Student: How can a minibinder cover a site where greasy leucine, valine, proline and tryptophan side chains lie among polar groups that need hydrogen-bond partners once water is displaced?

The target is Regulator of nucleoside diphosphate kinase: MPPSILVSSHDLARLEAMLESSALNNHPAAAALADELGRARVVPPDQIPGDVVTMHSRIECEDELHGERHTLTLVYPHEADVQHSRISVLAPVGTALLGLSVGQSIDWRAPGGRDLRLRVTAVHDQPEAAGDFRR

The starting binder has 89 residues: MRVILESIKEENGRVKIVFRLERRGYSGRVRANIPKEEAIRVLKKHAKDIEEFAQKDEEPDEETYEKIEELFKELKIKNVYLIFLVMAN

Tutor: We can compare each mutant with the template, meaning the best design so far. Every structure and verdict here reflects a computed picture of the interface rather than a laboratory measurement.

Student: Binder G25, in a loop, only grazes target H27. What does G25->T do?

Tutor: It is predicted to be advantageous and joins the template. Threonine lightly touches target H27, P28, A29 and P92, while packing shifts elsewhere. A small branched side chain may steady the loop against this patch.

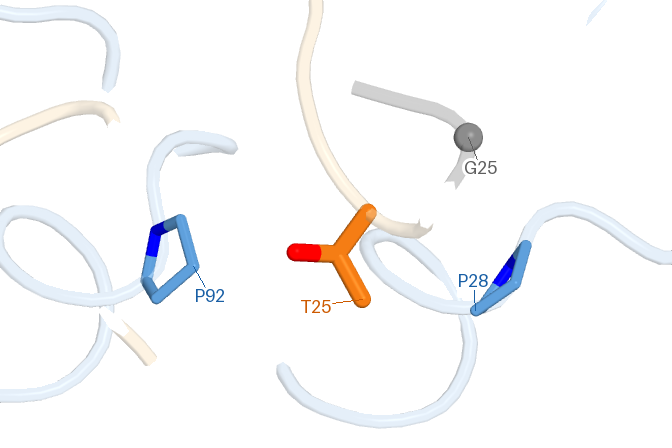
G25->T near target P28 and P92, with the old side chain gray, the new one orange and target residues blue. These views use one predicted model apiece and draw its polar contacts as dashes; the text goes by what most predictions agree on, which may be fewer bonds.

Student: What if T25->R replaces that lightly touching threonine?

Tutor: That gives a predicted loss, so threonine stays. Arginine does rest against target P28, but perhaps too little of its long, charged chain finds a partner.

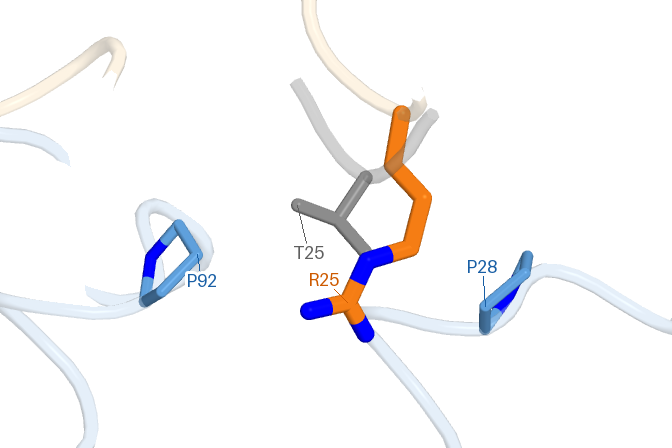
T25->R near target P28 and P92.

Student: Y65, in the binder's second helix, lies against target P111 and G112. How does Y65->A fare?

Tutor: It is expected to enhance affinity and is carried forward. Alanine hardly reaches those residues, but binder M1 now meets target P111, and binder T25 settles on target P28. Removing the ring may let the surrounding surfaces fit better.

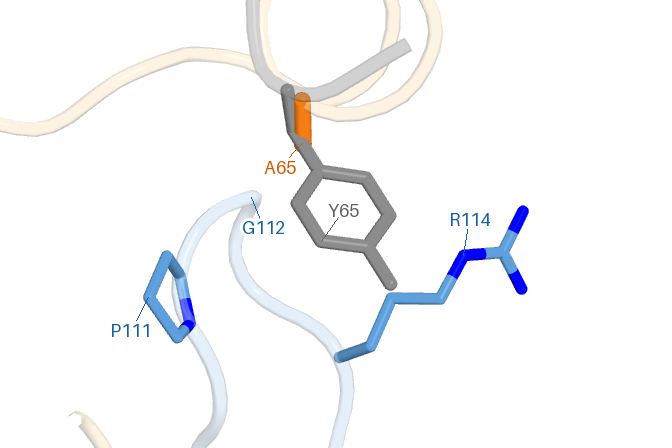
Y65->A beside target P111, G112 and R114.

Student: L85, in the binder's third helix, contacts target V93 and L118. What about L85->W?

Tutor: The predicted loss is large. Tryptophan meets target H70, L116 and L118, but hydrogen bonds from binder N79 to the target's V82 backbone and from binder Y81 to target D63 disappear. Its bulk probably displaces the helix, outweighing the added contacts.

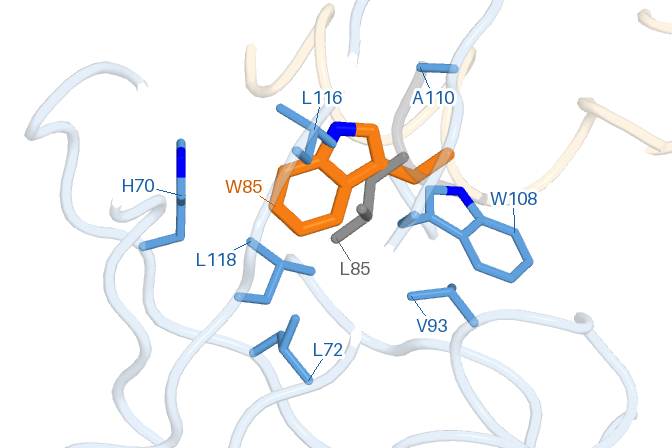
L85->W among target H70, V93, W108, L116 and L118.

Student: Binder V30, in the third strand, brushes target V82 and Q83, while binder L82, in the third helix, sits against target L72 and S85. What follows from V30->S with L82->Q?

Tutor: Together they are predicted to be severely damaging, and no reliable binding arrangement emerges. Both trade hydrocarbon for polar groups, which could weaken the interface or the fold, but their effects cannot be separated.

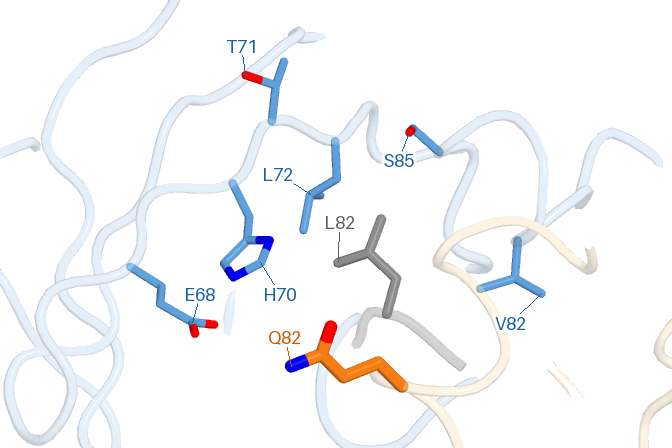
L82->Q near target H70, L72, V82 and S85.

Student: Take K78->R with L85->S. The binder's loop lysine skims target Q83, and its leucine rests on target V93 and L118.

Tutor: This mutant is expected to reduce affinity sharply, and it cannot be placed on the target with confidence. Since arginine preserves the charge, losing leucine's nonpolar surface is the likelier cause, though neither mutation is tested alone.

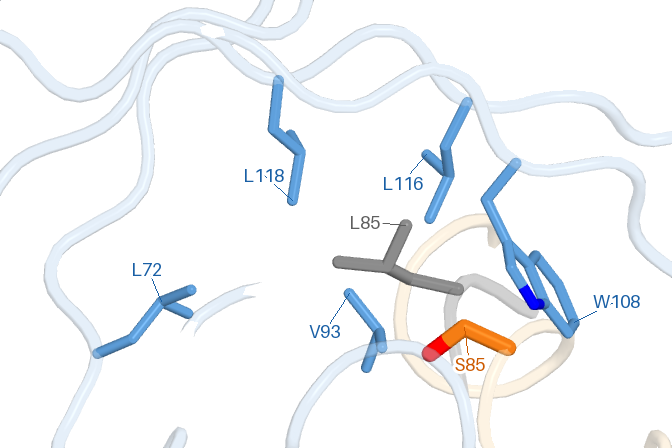
L85->S among target L72, V93, W108, L116 and L118.

Student: Binder R31, in the third strand, makes a backbone hydrogen bond to target Q83, and binder M87, in the third helix, leans on target P111. How do R31->Y and M87->E do together?

Tutor: They bring a large predicted loss, leaving the binding mode uncertain. Glutamate may be costly to bury beside proline, or tyrosine may disturb the strand.

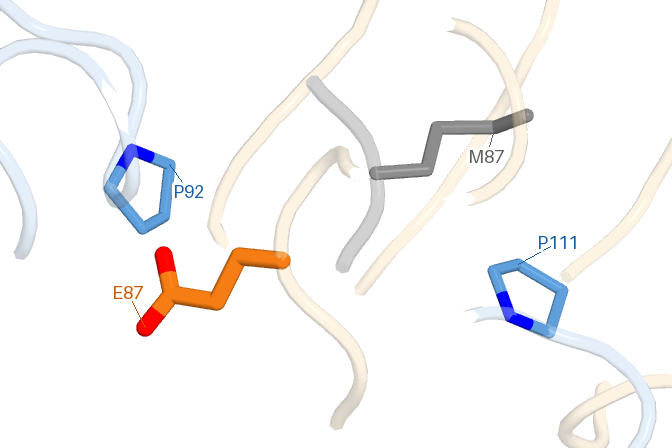
M87->E near target P92 and P111.

Student: The binder's loop residue N79 touches target Q83 and hydrogen-bonds to target S85 and the backbone of V82 and Q83. What happens with N79->Q?

Tutor: It is predicted to be highly damaging. Glutamine keeps the Q83 packing and the S85 bond but loses the backbone bonds. The extra methylene probably carries the amide out of position, and hydrogen bonds are sensitive to distance and angle.

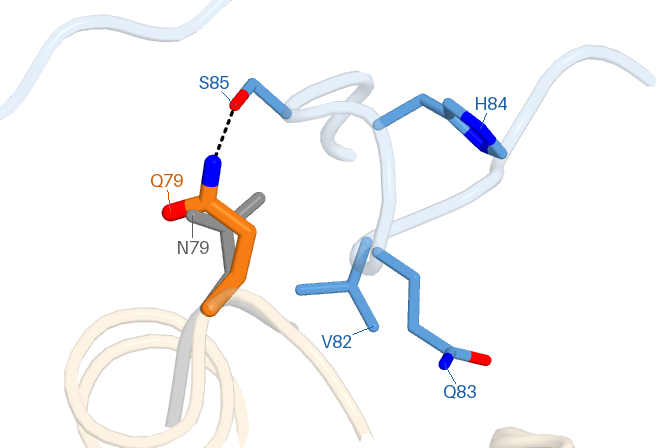
N79->Q beside target V82, Q83, H84 and S85.

Student: And D61->K, where a binder loop just reaches target G112?

Tutor: Expected affinity falls steeply. Lysine finds no stable partner, and hydrogen bonds vanish between binder N79, Y81 and N89 and target V82, D63 and R109, respectively. Charge reversal might shift the binder, but the local contacts do not explain so large an effect.

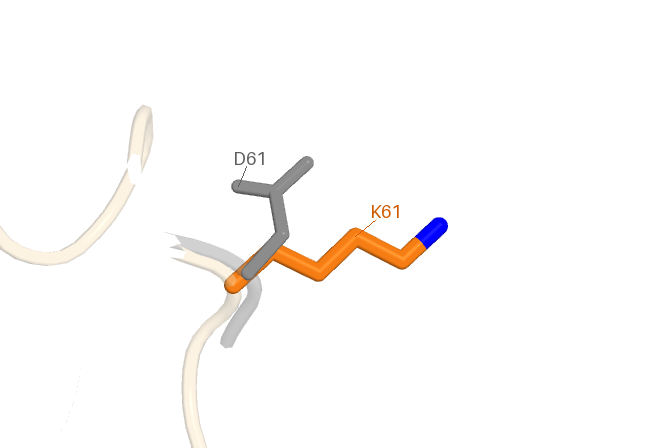
D61->K, with no target residue close enough to be drawn.

Student: Binder A88, just past the third helix, nestles against target W108 and A110. What does A88->I do?

Tutor: A large loss is predicted. Isoleucine keeps A110 but gives up W108, and binder M1, P60 and F84 all come away from target P111. There seems to be too little room for a branched side chain.

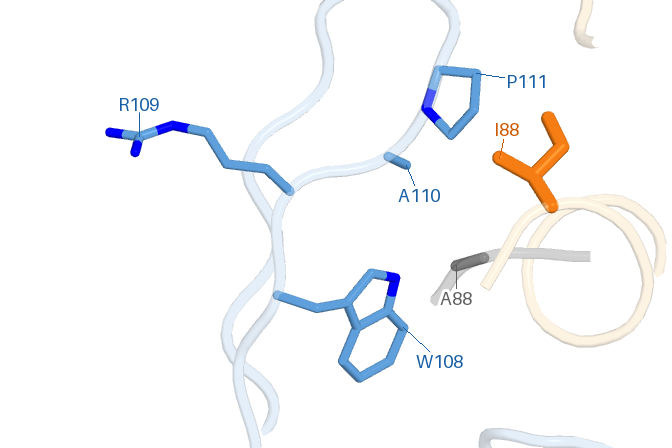
A88->I beside target W108, R109, A110 and P111.

Student: Consider E62->Q with L82->Y. Binder E62, in the second helix, grazes target G112, and binder L82 contacts target L72 and S85.

Tutor: The pair is predicted to be very damaging, with no dependable placement on the target. Tyrosine may be too large for leucine's space, although removing the glutamate's charge could also matter.

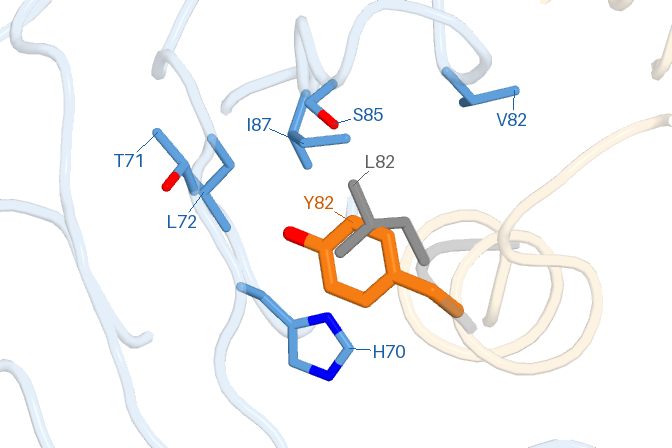
L82->Y among target H70, L72, V82, S85 and I87.

Student: In the template, binder T25 rests on target P28 and binder M87 on target P111. What about T25->M with M87->L?

Tutor: They are expected to reduce affinity greatly. The new methionine contacts target H27 and A29 instead of P28, while leucine still meets P111. Leaving P28 may hurt, but these modest changes neither account for the size of the loss nor single out a mutation.

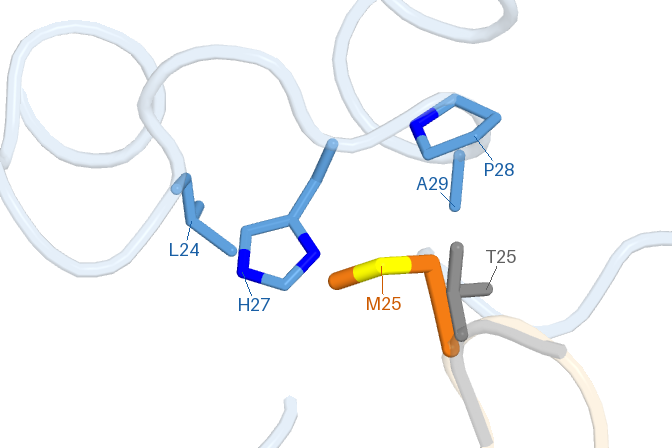
T25->M near target L24, H27, P28 and A29.

Student: F84, in the binder's third helix, also lies on target P111. How does F84->L compare?

Tutor: It is predicted to be damaging. Leucine retains that contact, but binder M1 and P60 lose theirs with P111, and P60 loses a backbone hydrogen bond with target G112. Aromatic rings stack well on proline, so phenylalanine may hold this region together better.

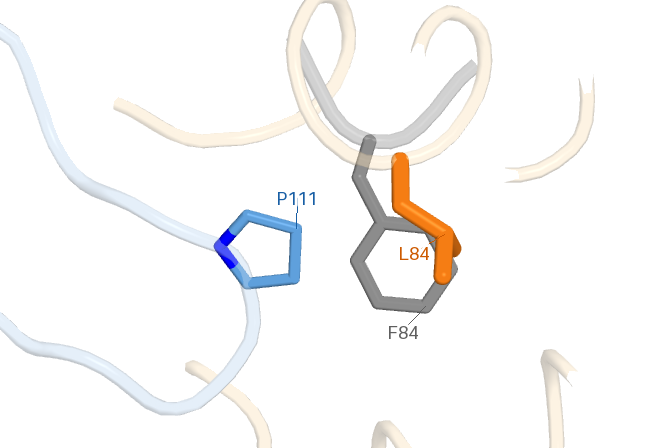
F84->L beside target P111.

Student: Suppose L82->Y comes with A88->E, changing the side chains that meet target L72 and S85, and target W108 and A110, respectively.

Tutor: The result is a heavy predicted loss, without a trustworthy model of the complex. Both mutations add bulk and polarity where space may be tight, so either could be responsible.

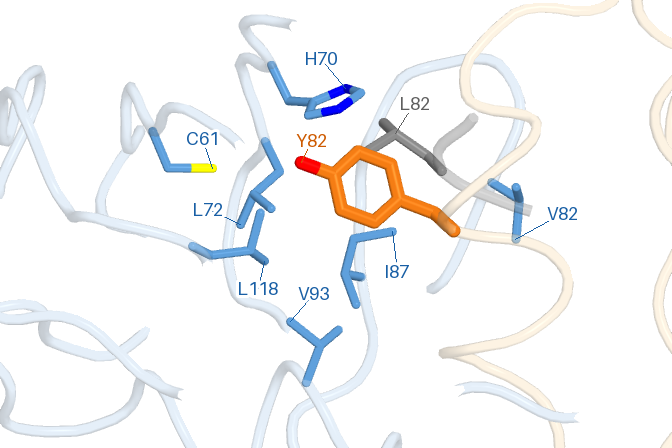
L82->Y among target H70, L72, V82, I87, V93 and L118.

Student: What about K78->Q with A88->G? The lysine has only a glancing contact with target Q83, and the alanine sits against target W108 and A110.

Tutor: This is a predicted gain, and both mutations enter the template. Glutamine still only skims Q83, while glycine lightly touches target P92 and W108 through P111. Binder L85 gains packing and a backbone hydrogen bond with W108, though binder P60 loses its bond to target G112. Glycine may let the helix end approach more closely, but the credit belongs to the pair.

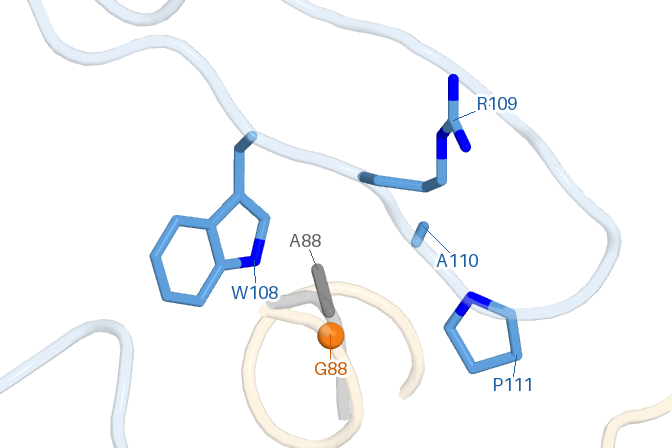
A88->G beside target W108, R109, A110 and P111.

Student: Binder A65 now brushes target P111, G112 and R114. What does restoring the ring with A65->Y do here?

Tutor: It is expected to reduce affinity, so alanine stays. Tyrosine leans on target R114, whose salt bridge with binder E69 disappears, and binder F84 leaves target P111. The ring plausibly crowds out better interactions, consistent with the earlier comparison at this position.

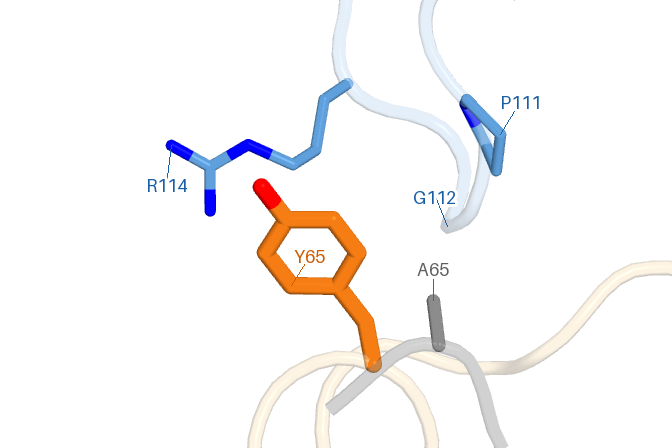
A65->Y near target P111, G112 and R114.

Student: Binder R23, in the second strand, just reaches target P111, as binder Q78 does target Q83. How do R23->E and Q78->Y fare?

Tutor: A loss is predicted. Glutamate has no lasting target contact and tyrosine still only grazes Q83, although binder P60 regains its backbone bond with target G112. The contacts offer no clear explanation.

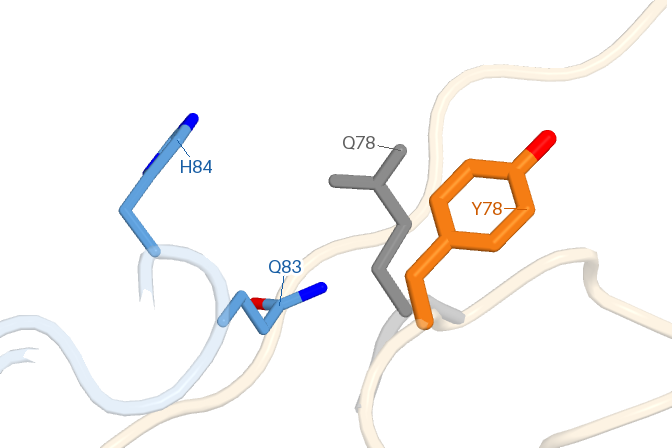
Q78->Y near target Q83 and H84.

Student: Which design comes out best overall?

Tutor: The one carrying G25->T, Y65->A, K78->Q and A88->G. It shows a large predicted gain over the start, and its interface is modelled with confidence.

Its sequence is: MRVILESIKEENGRVKIVFRLERRTYSGRVRANIPKEEAIRVLKKHAKDIEEFAQKDEEPDEETAEKIEELFKELKIQNVYLIFLVMGN

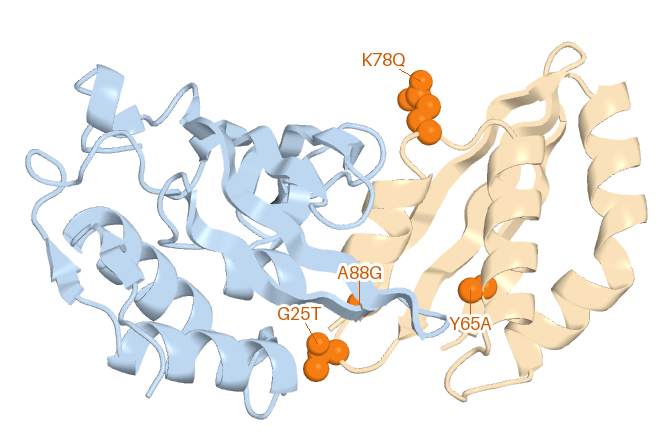
The whole final complex, with the target pale blue, the binder pale orange and side chains that differ from the start as orange spheres.

Student: So what does this target want from a binder?

Tutor: The predictions favor a largely nonpolar helix with precisely placed polar groups alongside. On that helix, binder L85 covers target V93, W108 and L118, binder L82 meets target S85, and binder I83 and V86 lie on target V82. Binder F84 and M87 gather around target P111, with phenylalanine preferred over leucine at 84.

For polar contacts, they favor the short amide of binder N79, which bonds to target S85 and the backbone of V82 and Q83. Binder R31, Y81 and N89 add hydrogen bonds to target Q83, D63 and R109, respectively, and binder E69 forms a salt bridge with target R114.

Around these, the predictions favor small binder residues: threonine at 25, alanine at 65 and, in company with Q78, glycine at 88. They argue against bulk at 65 and 88, tryptophan at 85, a longer amide at 79, arginine at 25 and lysine at 61. On the less direct evidence of paired mutations, they also disfavor polar replacements for the binder's leucines at 82 and 85.